# Editing an antibody against a stress-response A/B barrel protein

A lysine on a helix was the most distinctive residue of this site: in the starting model, it met both acidic and aromatic side chains of the antibody's light chain. It belonged to the target, a stress-response A/B barrel domain-containing protein from the Bacteroidota/Chlorobiota group. The binder was an antibody Fv. All structures and binding effects described here were inferred by computation, not observed in experiments.

Target sequence: MLKHIVMFKLKEDYQGKDKSSLAKEIKEALEKLPSLIPQIKHYEVGINQLDDPRAYDIVLVSAFENKDELEIYRNHSAHKKTLEFILERALDAKVVDYFI

Starting antibody: VH: DVQLQESGPSLVKPSQTLSLTCSVTGDSISIFWWSWIRKFPGNRLEYMGYVSYDGEIYYNPSLKSRISITRDTSKNQYYLDLNSVTTEDTATYYCANYMIRYWGQGTLVTVSA VL: DIVLTQSPATLSVTPGNSVSLSCRASQSIDDDLHWYQQKSHESPRLLIKFADERNSGIPSRFSGSGSGTDFTLSINSVETEDFGMYFCQQDGVLPHTFGGGTKLEIK

Predicted structure:
């Protein structure tokens, strides 16, 4: 199993919406992907709830069978559209990939 | 609003290395994919490669032995090196946001003795 | 590599009329096709993403359609600022590739 973990730091506002609204929209958009992309084996989206100046705003915790299955997910048009939506609203992203 | 600006020499001699810098403002290169694309005389476009937000690199196989793409996130810049150039590498070079939301202005690089 | 074939190579049109530009892929790329406009001495501008999604700030007279191998960019009521080159581009399969372009010019 390959774990794919992504953290996003969001803009304070985007098109009149505040960070809290952006996080909710992103969570909803991400949560649609498991029904569209069968390669996803685990998919959890968390919104940061503790006040820390080091904290990012939202995390994706996901799992795939192997690297090839992760690449299928990355190249899926539903994922590309969702990622564009997220990155328009983001300041930074960090990724950790590891095998279990 | 994202802005990209290419910089580097406009003239390079055959067999030398073509080196370009893309300076990005308005967004961080720590998000998205950042690409190099070139346009040959006659309007043919070629995708050269990218560096991703997570540091992954892709090179077009047609260039793999000659191309290097690197980045410096502290300067918000990414770079193209193309080794062993010939006159066939004469083109306008663009840096671009992957997903191709924004392109730089482009810089013409002529390879000539 | 996926070949994108654009037709016609040149399209002459009187402003106010409507046109359609074709892009055909050598194999299925689902909806991973994007349309760009490039005017003389300018950088390319994204018009349509994912075959049919108009990019932010693009006038509603531009629309895209198609899936798989056959794609169309439509410009309803062409304006004088629309003249220039139009390219399709795919990012479904590496290396990403571009079509040869269609030149839209005044009739």
């Amino acid at each position: 199993m390959l774990k794919h973990i992504v953290m996003f730091k969001l803009k304070e506002d985007y098109q009149g919406k505040d960070k809290s609204s952006l996080a909710k929209e992103i969570k909803e958009a991400l949560e649609k992907l498991p029904s569209l992309i069968p390669q996803i084996k685990h998919y959890e989206v968390g919104i940061n709830q503790l006040d820390d100046p080091r904290a990012y705003d939202i995390v994706l915790v996901s799992a795939f069978e192997n690297k090839d299955e992760l690449e299928i997910y990355r190249n899926h048009s539903a994922h590309k559209k969702t990622l564009e939506f997220i990155l328009e609203r983001a300041l930074d992203a960090k990724v950790v990939d590891y095998f279990i | 609003d994202v802005q990209l600006q290419e910089s580097g020499p406009s003239l390079v001699k055959p067999s030398q290395t073509l080196s370009l810098t893309c300076s990005v403002t308005g967004d961080s290169i720590s998000i998205f994919w950042w690409s190099w694309i070139r346009k040959f005389p006659g309007n043919r476009l070629e995708y050269m490669g990218y560096v991703s937000y997570d540091g992954e690199i892709y090179y077009n196989p047609s260039l793999k032995s000659r191309i290097s793409i690197t980045r410096d996130t502290s300067k918000n810049q990414y770079y193209l090196d193309l080794n062993s150039v010939t006159t066939e590498d004469t083109a306008t070079y663009y840096c671009a946001n992957y997903m191709i939301r924004y392109w730089g202005q482009g810089t013409l690089v002529t390879v000539s003795a | 590599d996926i070949v994108l074939t654009q037709s016609p190579a040149t399209l002459s049109v009187t402003p106010g009329n409507s046109v359609s530009l074709s892009c055909r892929a050598s194999q299925s790329i689902d909806d991973d096709l994007h349309w760009y406009q490039q005017k003389s001495h300018e950088s390319p501008r994204l018009l349509i993403k994912f075959a049919d999604e108009r990019n932010s700030g693009i006038p509603s007279r531009f629309s895209g359609s198609g899936s798989g191998t056959d794609f169309t960019l439509s410009i309803n009521s062409v304006e004088t600022e629309d003249f220039g080159m139009y390219f399709c581009q795919q990012d479904g399969v590496l290396p990403h590739t571009f079509g040869g372009g269609t030149k839209l010019e005044i009739k």

HC and LC mark the antibody's heavy and light chains, and numbering runs sequentially along each chain rather than following an antibody scheme.

That lysine, target K80, formed salt bridges with LC D32 and LC D91 and lay against LC F50. Nearby, target K81 paired with LC D31 and LC E53. HC I31, F32, W33 and Y53 covered a more hydrophobic surface that included target L83, L87, A93 and V95. Each mutant was made from, and compared with, the parent sequence, meaning the best design up to that point.

## HC F32W + HC E56Y

HC F32, in CDR-H1, rested on target L87, while HC E56, in CDR-H2, had no stable partner. Together, the edits were predicted to improve binding, and the mutant became the parent sequence.

HC W32 spanned target E84, L87 and E88. HC Y56 lay against target K67, E71 and R74 and hydrogen-bonded to E71. Both rings plausibly buried more surface, although their contributions could not be separated.

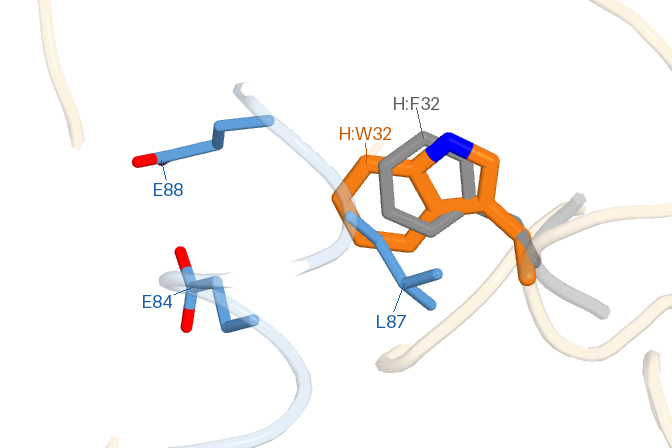
HC F32W beside target E84, L87 and E88, with the old side chain in gray, the new one in orange and target residues in blue. These views use one predicted model apiece and draw its polar contacts as dashes; a bond that most other predictions lack is treated as absent in the text.

## HC W32Y + LC D91W

HC W32 covered target E84, L87 and E88. LC D91, in CDR-L3, held target K80 through a salt bridge and a backbone hydrogen bond. This mutant was predicted to impair binding severely and was discarded.

The complex could not be modelled reliably, so there were no new contacts to interpret. Removing a charge partner of the lysine was a possible cause, as was shrinking the ring at HC 32.

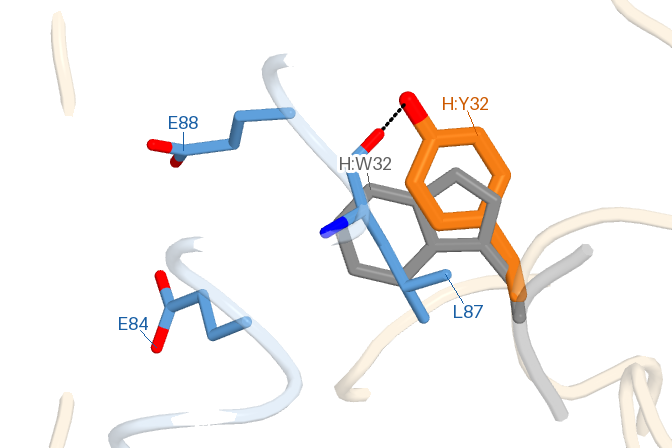
HC W32Y with target E84, L87 and E88.

## HC D54L

In CDR-H2, HC D54 touched target H4 and V95 and formed a salt bridge with R74. Leucine left predicted binding essentially unchanged, so the parent sequence stood.

HC L54 settled against target V6, A93, K94 and V95, while HC Y56 switched its hydrogen bond from target E71 to D97. The added nonpolar contact may have roughly repaid the lost salt bridge.

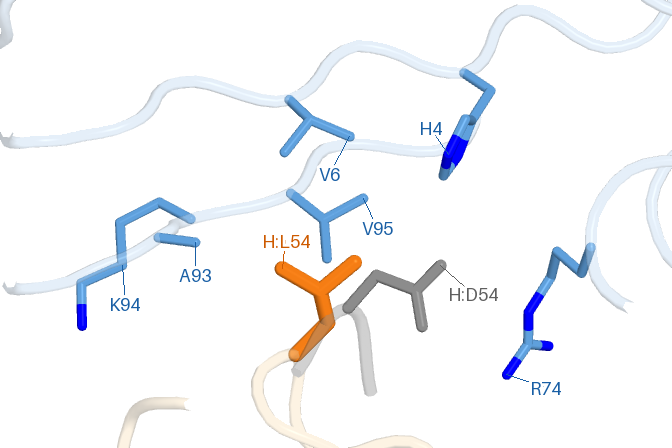
HC D54L among target H4, V6, R74, A93, K94 and V95.

## HC D54I + HC Y56E

Both original residues reached target R74, HC D54 by charge pairing and HC Y56 by packing, and the tyrosine also contacted target K67 and E71. The pair of edits was predicted to diminish binding and was not kept.

HC I54 touched only target V95, and HC E56 merely grazed R74. Moving the negative charge along the loop apparently failed to restore the salt bridge while sacrificing the ring's contacts.

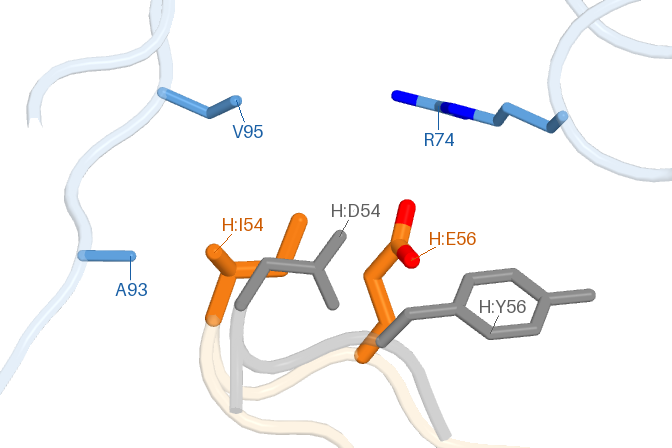
HC D54I + HC Y56E near target R74, A93 and V95, with the old binder superimposed on the new pose.

## HC Y53W + LC F50M

HC Y53, in CDR-H2, sat on target L83, A93 and V95. LC F50, in CDR-L2, lay across target K80 and K81. Replacing them was predicted to impair binding, and both were retained.

HC W53 reached target V6 but gave up V95, and LC M50 kept only K81. LC D31 also lost its hydrogen bond to target S77. A flat ring may have covered the lysines' hydrocarbon stems better than methionine did, though either edit could have been responsible.

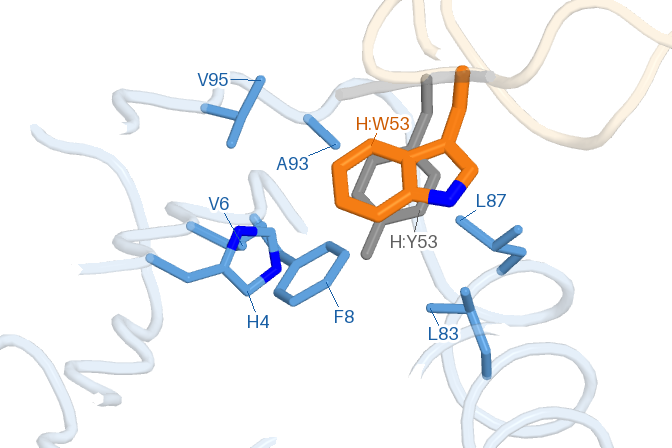
HC Y53W amid target V6, F8, L83, L87, A93 and V95.

## HC R101S + LC F50Y

HC R101, in CDR-H3, formed salt bridges with target E84 and E88, and LC F50 contacted target K80 and K81. Predicted binding held about level, and the edits were not carried forward.

HC S101 made no lasting contact, LC Y50 rested on target K81, and HC Y53 gained target L87. The arginine's salt bridges may have been worth little, as is common where water competes for charged groups.

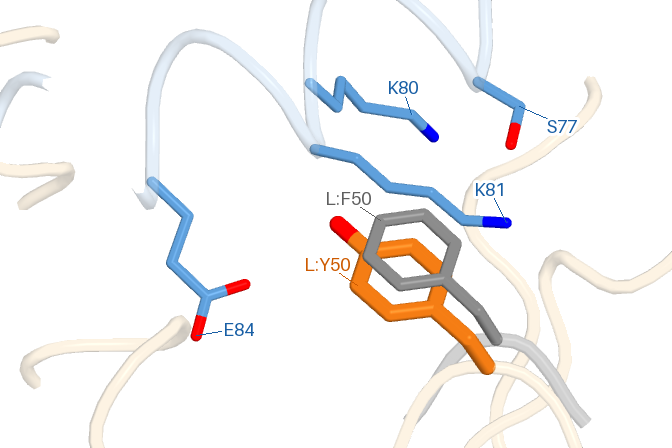
LC F50Y alongside target S77, K80, K81 and E84.

## LC L94S

LC L94, in CDR-L3, leaned against target E71. Serine was predicted to boost binding, and this edit entered the parent sequence.

LC S94 hydrogen-bonded to target E71 and N75, and LC H96 gained a hydrogen bond to N75 as well. A small hydroxyl side chain probably suited this polar stretch of helix, where leucine's side chain could offer no hydrogen bonds.

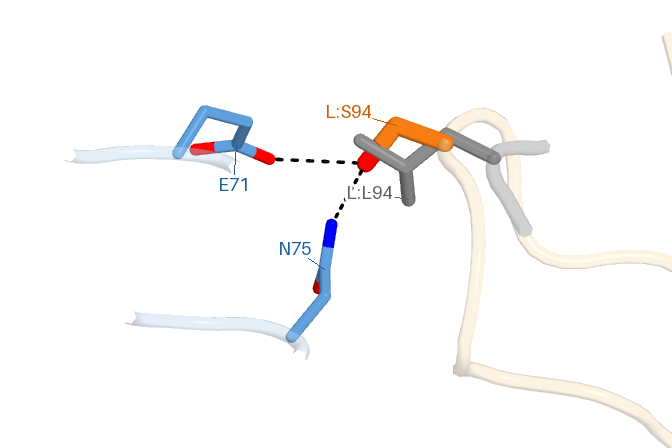
LC L94S facing target E71 and N75.

## HC Y98F + LC F50S

HC Y98, in CDR-H3, hydrogen-bonded to the backbone of target K80 and touched E84. LC F50 now covered target S77, K80 and K81. The combination was predicted to diminish binding, leaving the parent sequence as it was.

HC F98 had no persistent contact, and LC S50 only brushed target K81. The missing hydroxyl on one chain and the missing ring on the other could each have contributed.

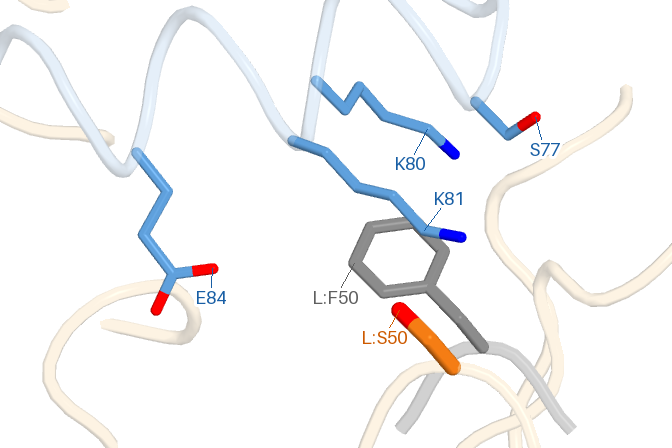
LC F50S with target S77, K80, K81 and E84.

## LC V93T

LC V93, in CDR-L3, made only glancing contact with target N75. The similarly sized threonine had no appreciable effect on predicted binding and was not adopted.

LC T93 found no regular partner, which suggested a peripheral position. LC S94 lost its hydrogen bond to target N75, and the contacts did not explain why that carried no evident cost.

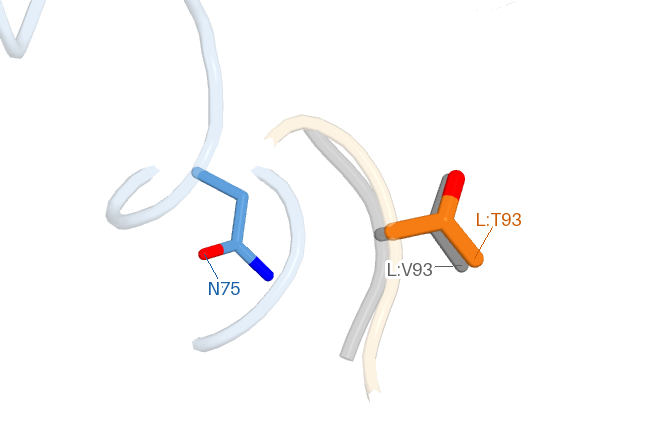
LC V93T near target N75.

## LC D32S

In CDR-L1, LC D32 touched target S77 and formed a salt bridge with K80. The edit was predicted to improve binding and was carried forward.

LC S32 only skimmed target N75, S77 and K80. HC M99 gained contact with K80, while HC D54 lost its salt bridge to target R74. These changes did not readily explain the gain. Possibly, with LC D91 already pairing with the lysine, stripping water from another carboxylate had cost more than it returned.

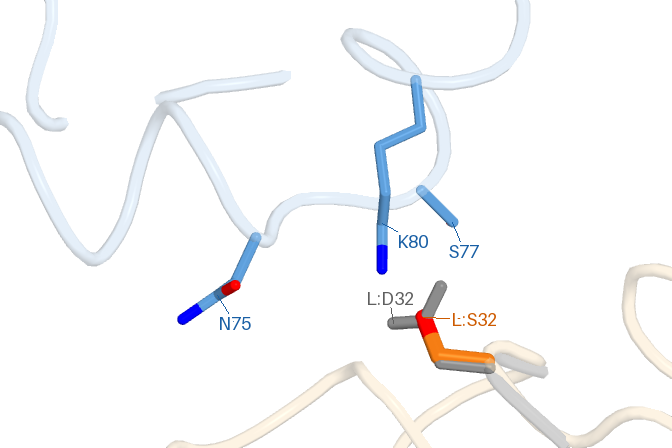
LC D32S beside target N75, S77 and K80.

## HC Y56S

HC Y56 hydrogen-bonded to target E71 and lay against R74. Shortening it to serine was predicted to impair binding, so tyrosine stayed.

HC S56 no longer engaged the target, and HC Y53 lost contact with target F8, although LC S32 gained a hydrogen bond to K80. The ring probably supplied both a surface for the arginine and the reach to deliver a hydroxyl to the glutamate.

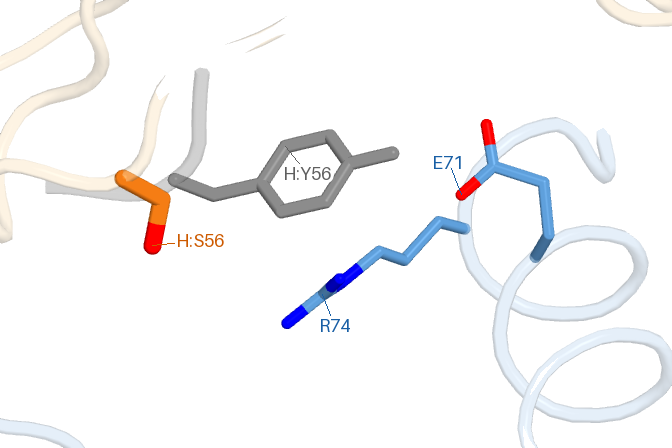
HC Y56S opposite target E71 and R74.

## LC G92Y

LC G92, in CDR-L3, lightly touched target N75 and K80. Tyrosine here was predicted to diminish binding, and the mutant was set aside.

LC Y92 made only marginal contact with target N75. Meanwhile, LC S94 lost its hydrogen bonds to target E71 and N75, and HC M99 came off K80. The added bulk seemed to disturb its neighbors without finding a useful surface of its own.

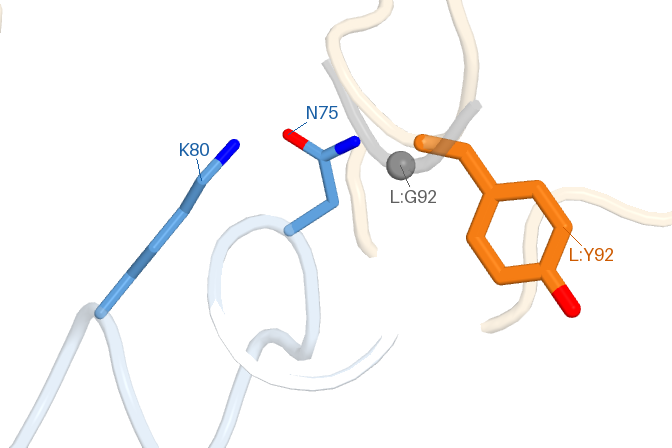
LC G92Y next to target N75 and K80.

## LC D31E + LC D91Y

LC D31, in CDR-L1, hydrogen-bonded to target S77 and paired with K81, while LC D91 gripped target K80. These edits were predicted to diminish binding sharply, and neither was kept.

LC E31 preserved the aspartate's interactions. LC Y91 still touched target K80, but without the salt bridge or backbone hydrogen bond, and LC S94 lost its bond to target N75. As with LC D91W, a large predicted loss accompanied an aromatic replacement. This implicated LC 91, although it was never edited alone.

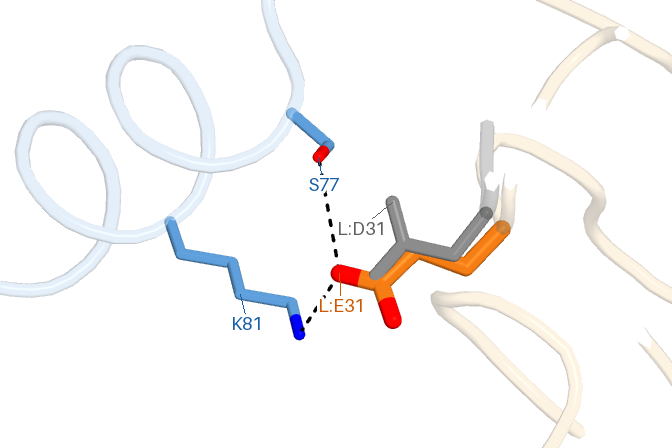
LC D31E with target S77 and K81.

## HC M99F + LC P95H

HC M99, in CDR-H3, rested on target K80, whereas LC P95, in CDR-L3, had no consistent contact. The mutant was predicted to boost binding and took over as the parent sequence.

HC F99 spread across target K80, L83, E84 and L87. HC Y98 gained packing and a hydrogen bond with K80, and HC W33 reached target R74. LC H95 stayed out of the interface. The phenyl ring's fit against the helix was the likelier explanation, but an effect of the histidine on loop shape could not be excluded.

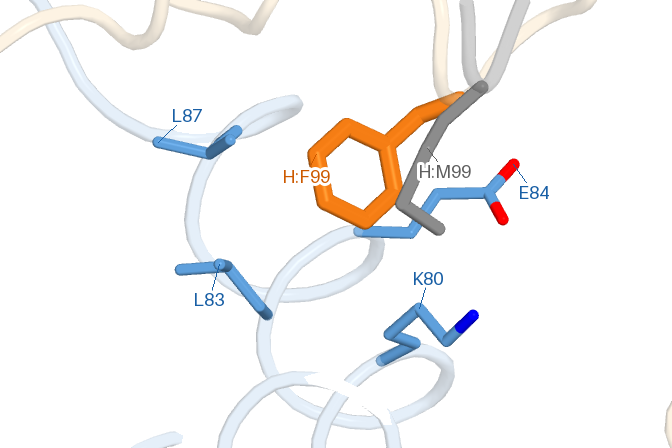
HC M99F against target K80, L83, E84 and L87.

## HC I31R

HC I31, in CDR-H1, nestled against target L87, A90 and D92. Arginine was predicted to impair binding and was not retained.

HC R31 hydrogen-bonded to the backbone of target L87 but brought its positive charge close to target K11. HC F99 also lost contact with L87. Repulsion and reduced hydrophobic packing probably outweighed the new bond.

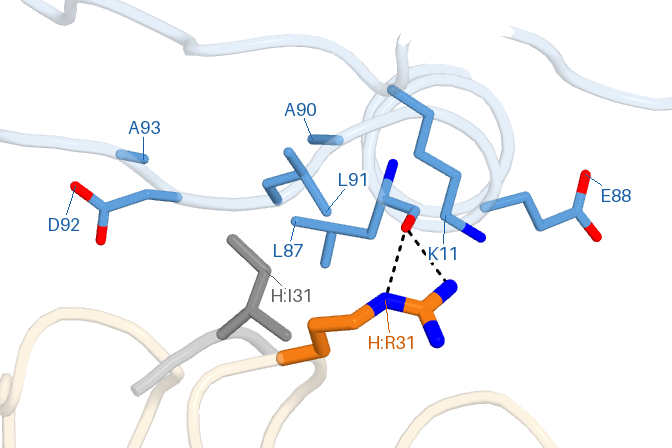
HC I31R among target K11, L87, A90 and D92.

## HC I31R + HC R101K

In the parent sequence, HC I31 still lay on target L87, A90 and D92, and HC R101 no longer had a stable partner. Binding was predicted to diminish with these edits, so they were dropped.

HC R31 hydrogen-bonded to the backbones of target L87 and A90 but again approached K11, and HC K101 remained unengaged. Given the result for HC I31R alone, that edit was the probable cause.

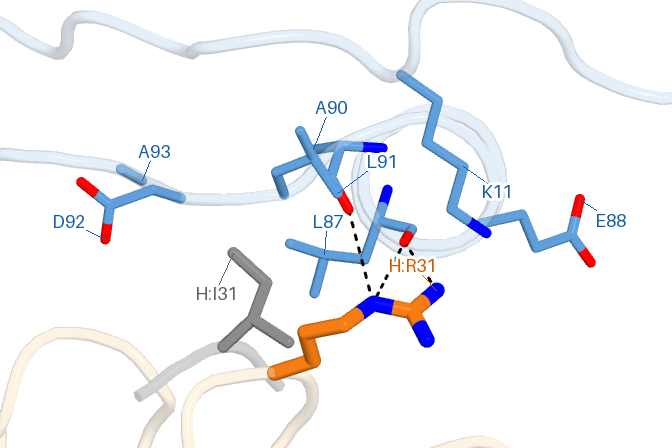
HC I31R with target K11, L87, E88, A90, L91, D92 and A93.

## The resulting design

The best design overall carried HC F32W + HC E56Y + HC M99F + LC D32S + LC L94S + LC P95H. It was predicted to improve binding greatly over the starting antibody, and its interface was modelled with confidence.

Final antibody: VH: DVQLQESGPSLVKPSQTLSLTCSVTGDSISIWWWSWIRKFPGNRLEYMGYVSYDGYIYYNPSLKSRISITRDTSKNQYYLDLNSVTTEDTATYYCANYFIRYWGQGTLVTVSA VL: DIVLTQSPATLSVTPGNSVSLSCRASQSIDDSLHWYQQKSHESPRLLIKFADERNSGIPSRFSGSGSGTDFTLSINSVETEDFGMYFCQQDGVSHHTFGGGTKLEIK

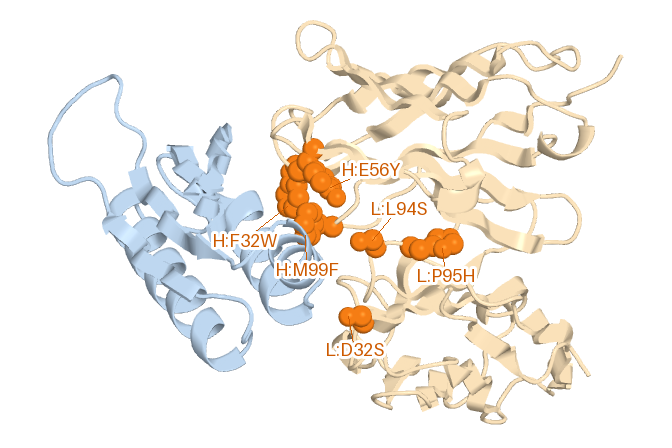
The whole final complex, with the target in pale blue, the binder in pale orange and side chains that differ from the start as orange spheres.

## What this target wants from a binder

On the heavy chain, the predictions favored broad aromatic and hydrophobic coverage. HC W32 and F99 lay along the helix around target E84 and L87, with HC W33 and Y53 on target L83 and HC I31 beside target A90. Tyrosine was preferred at HC 56, against target R74.

On the light chain, they favored well-placed polar groups: aspartate at LC 91 for target K80, acids at LC 31 and 53 for K81, and serine at LC 94 for E71 and N75. Small residues suited LC 32 and 92, and a ring appeared useful at LC 50. Extra salt bridges did not reliably help, since serine outperformed aspartate at LC 32.

The predictions argued against arginine at HC 31 near target K11, bulk at LC 92 and shortening HC Y56. With less certainty, because the edits came in pairs, they also disfavored removing the ring at LC 50 or replacing LC D91 with an aromatic residue, the change that accompanied the largest predicted losses.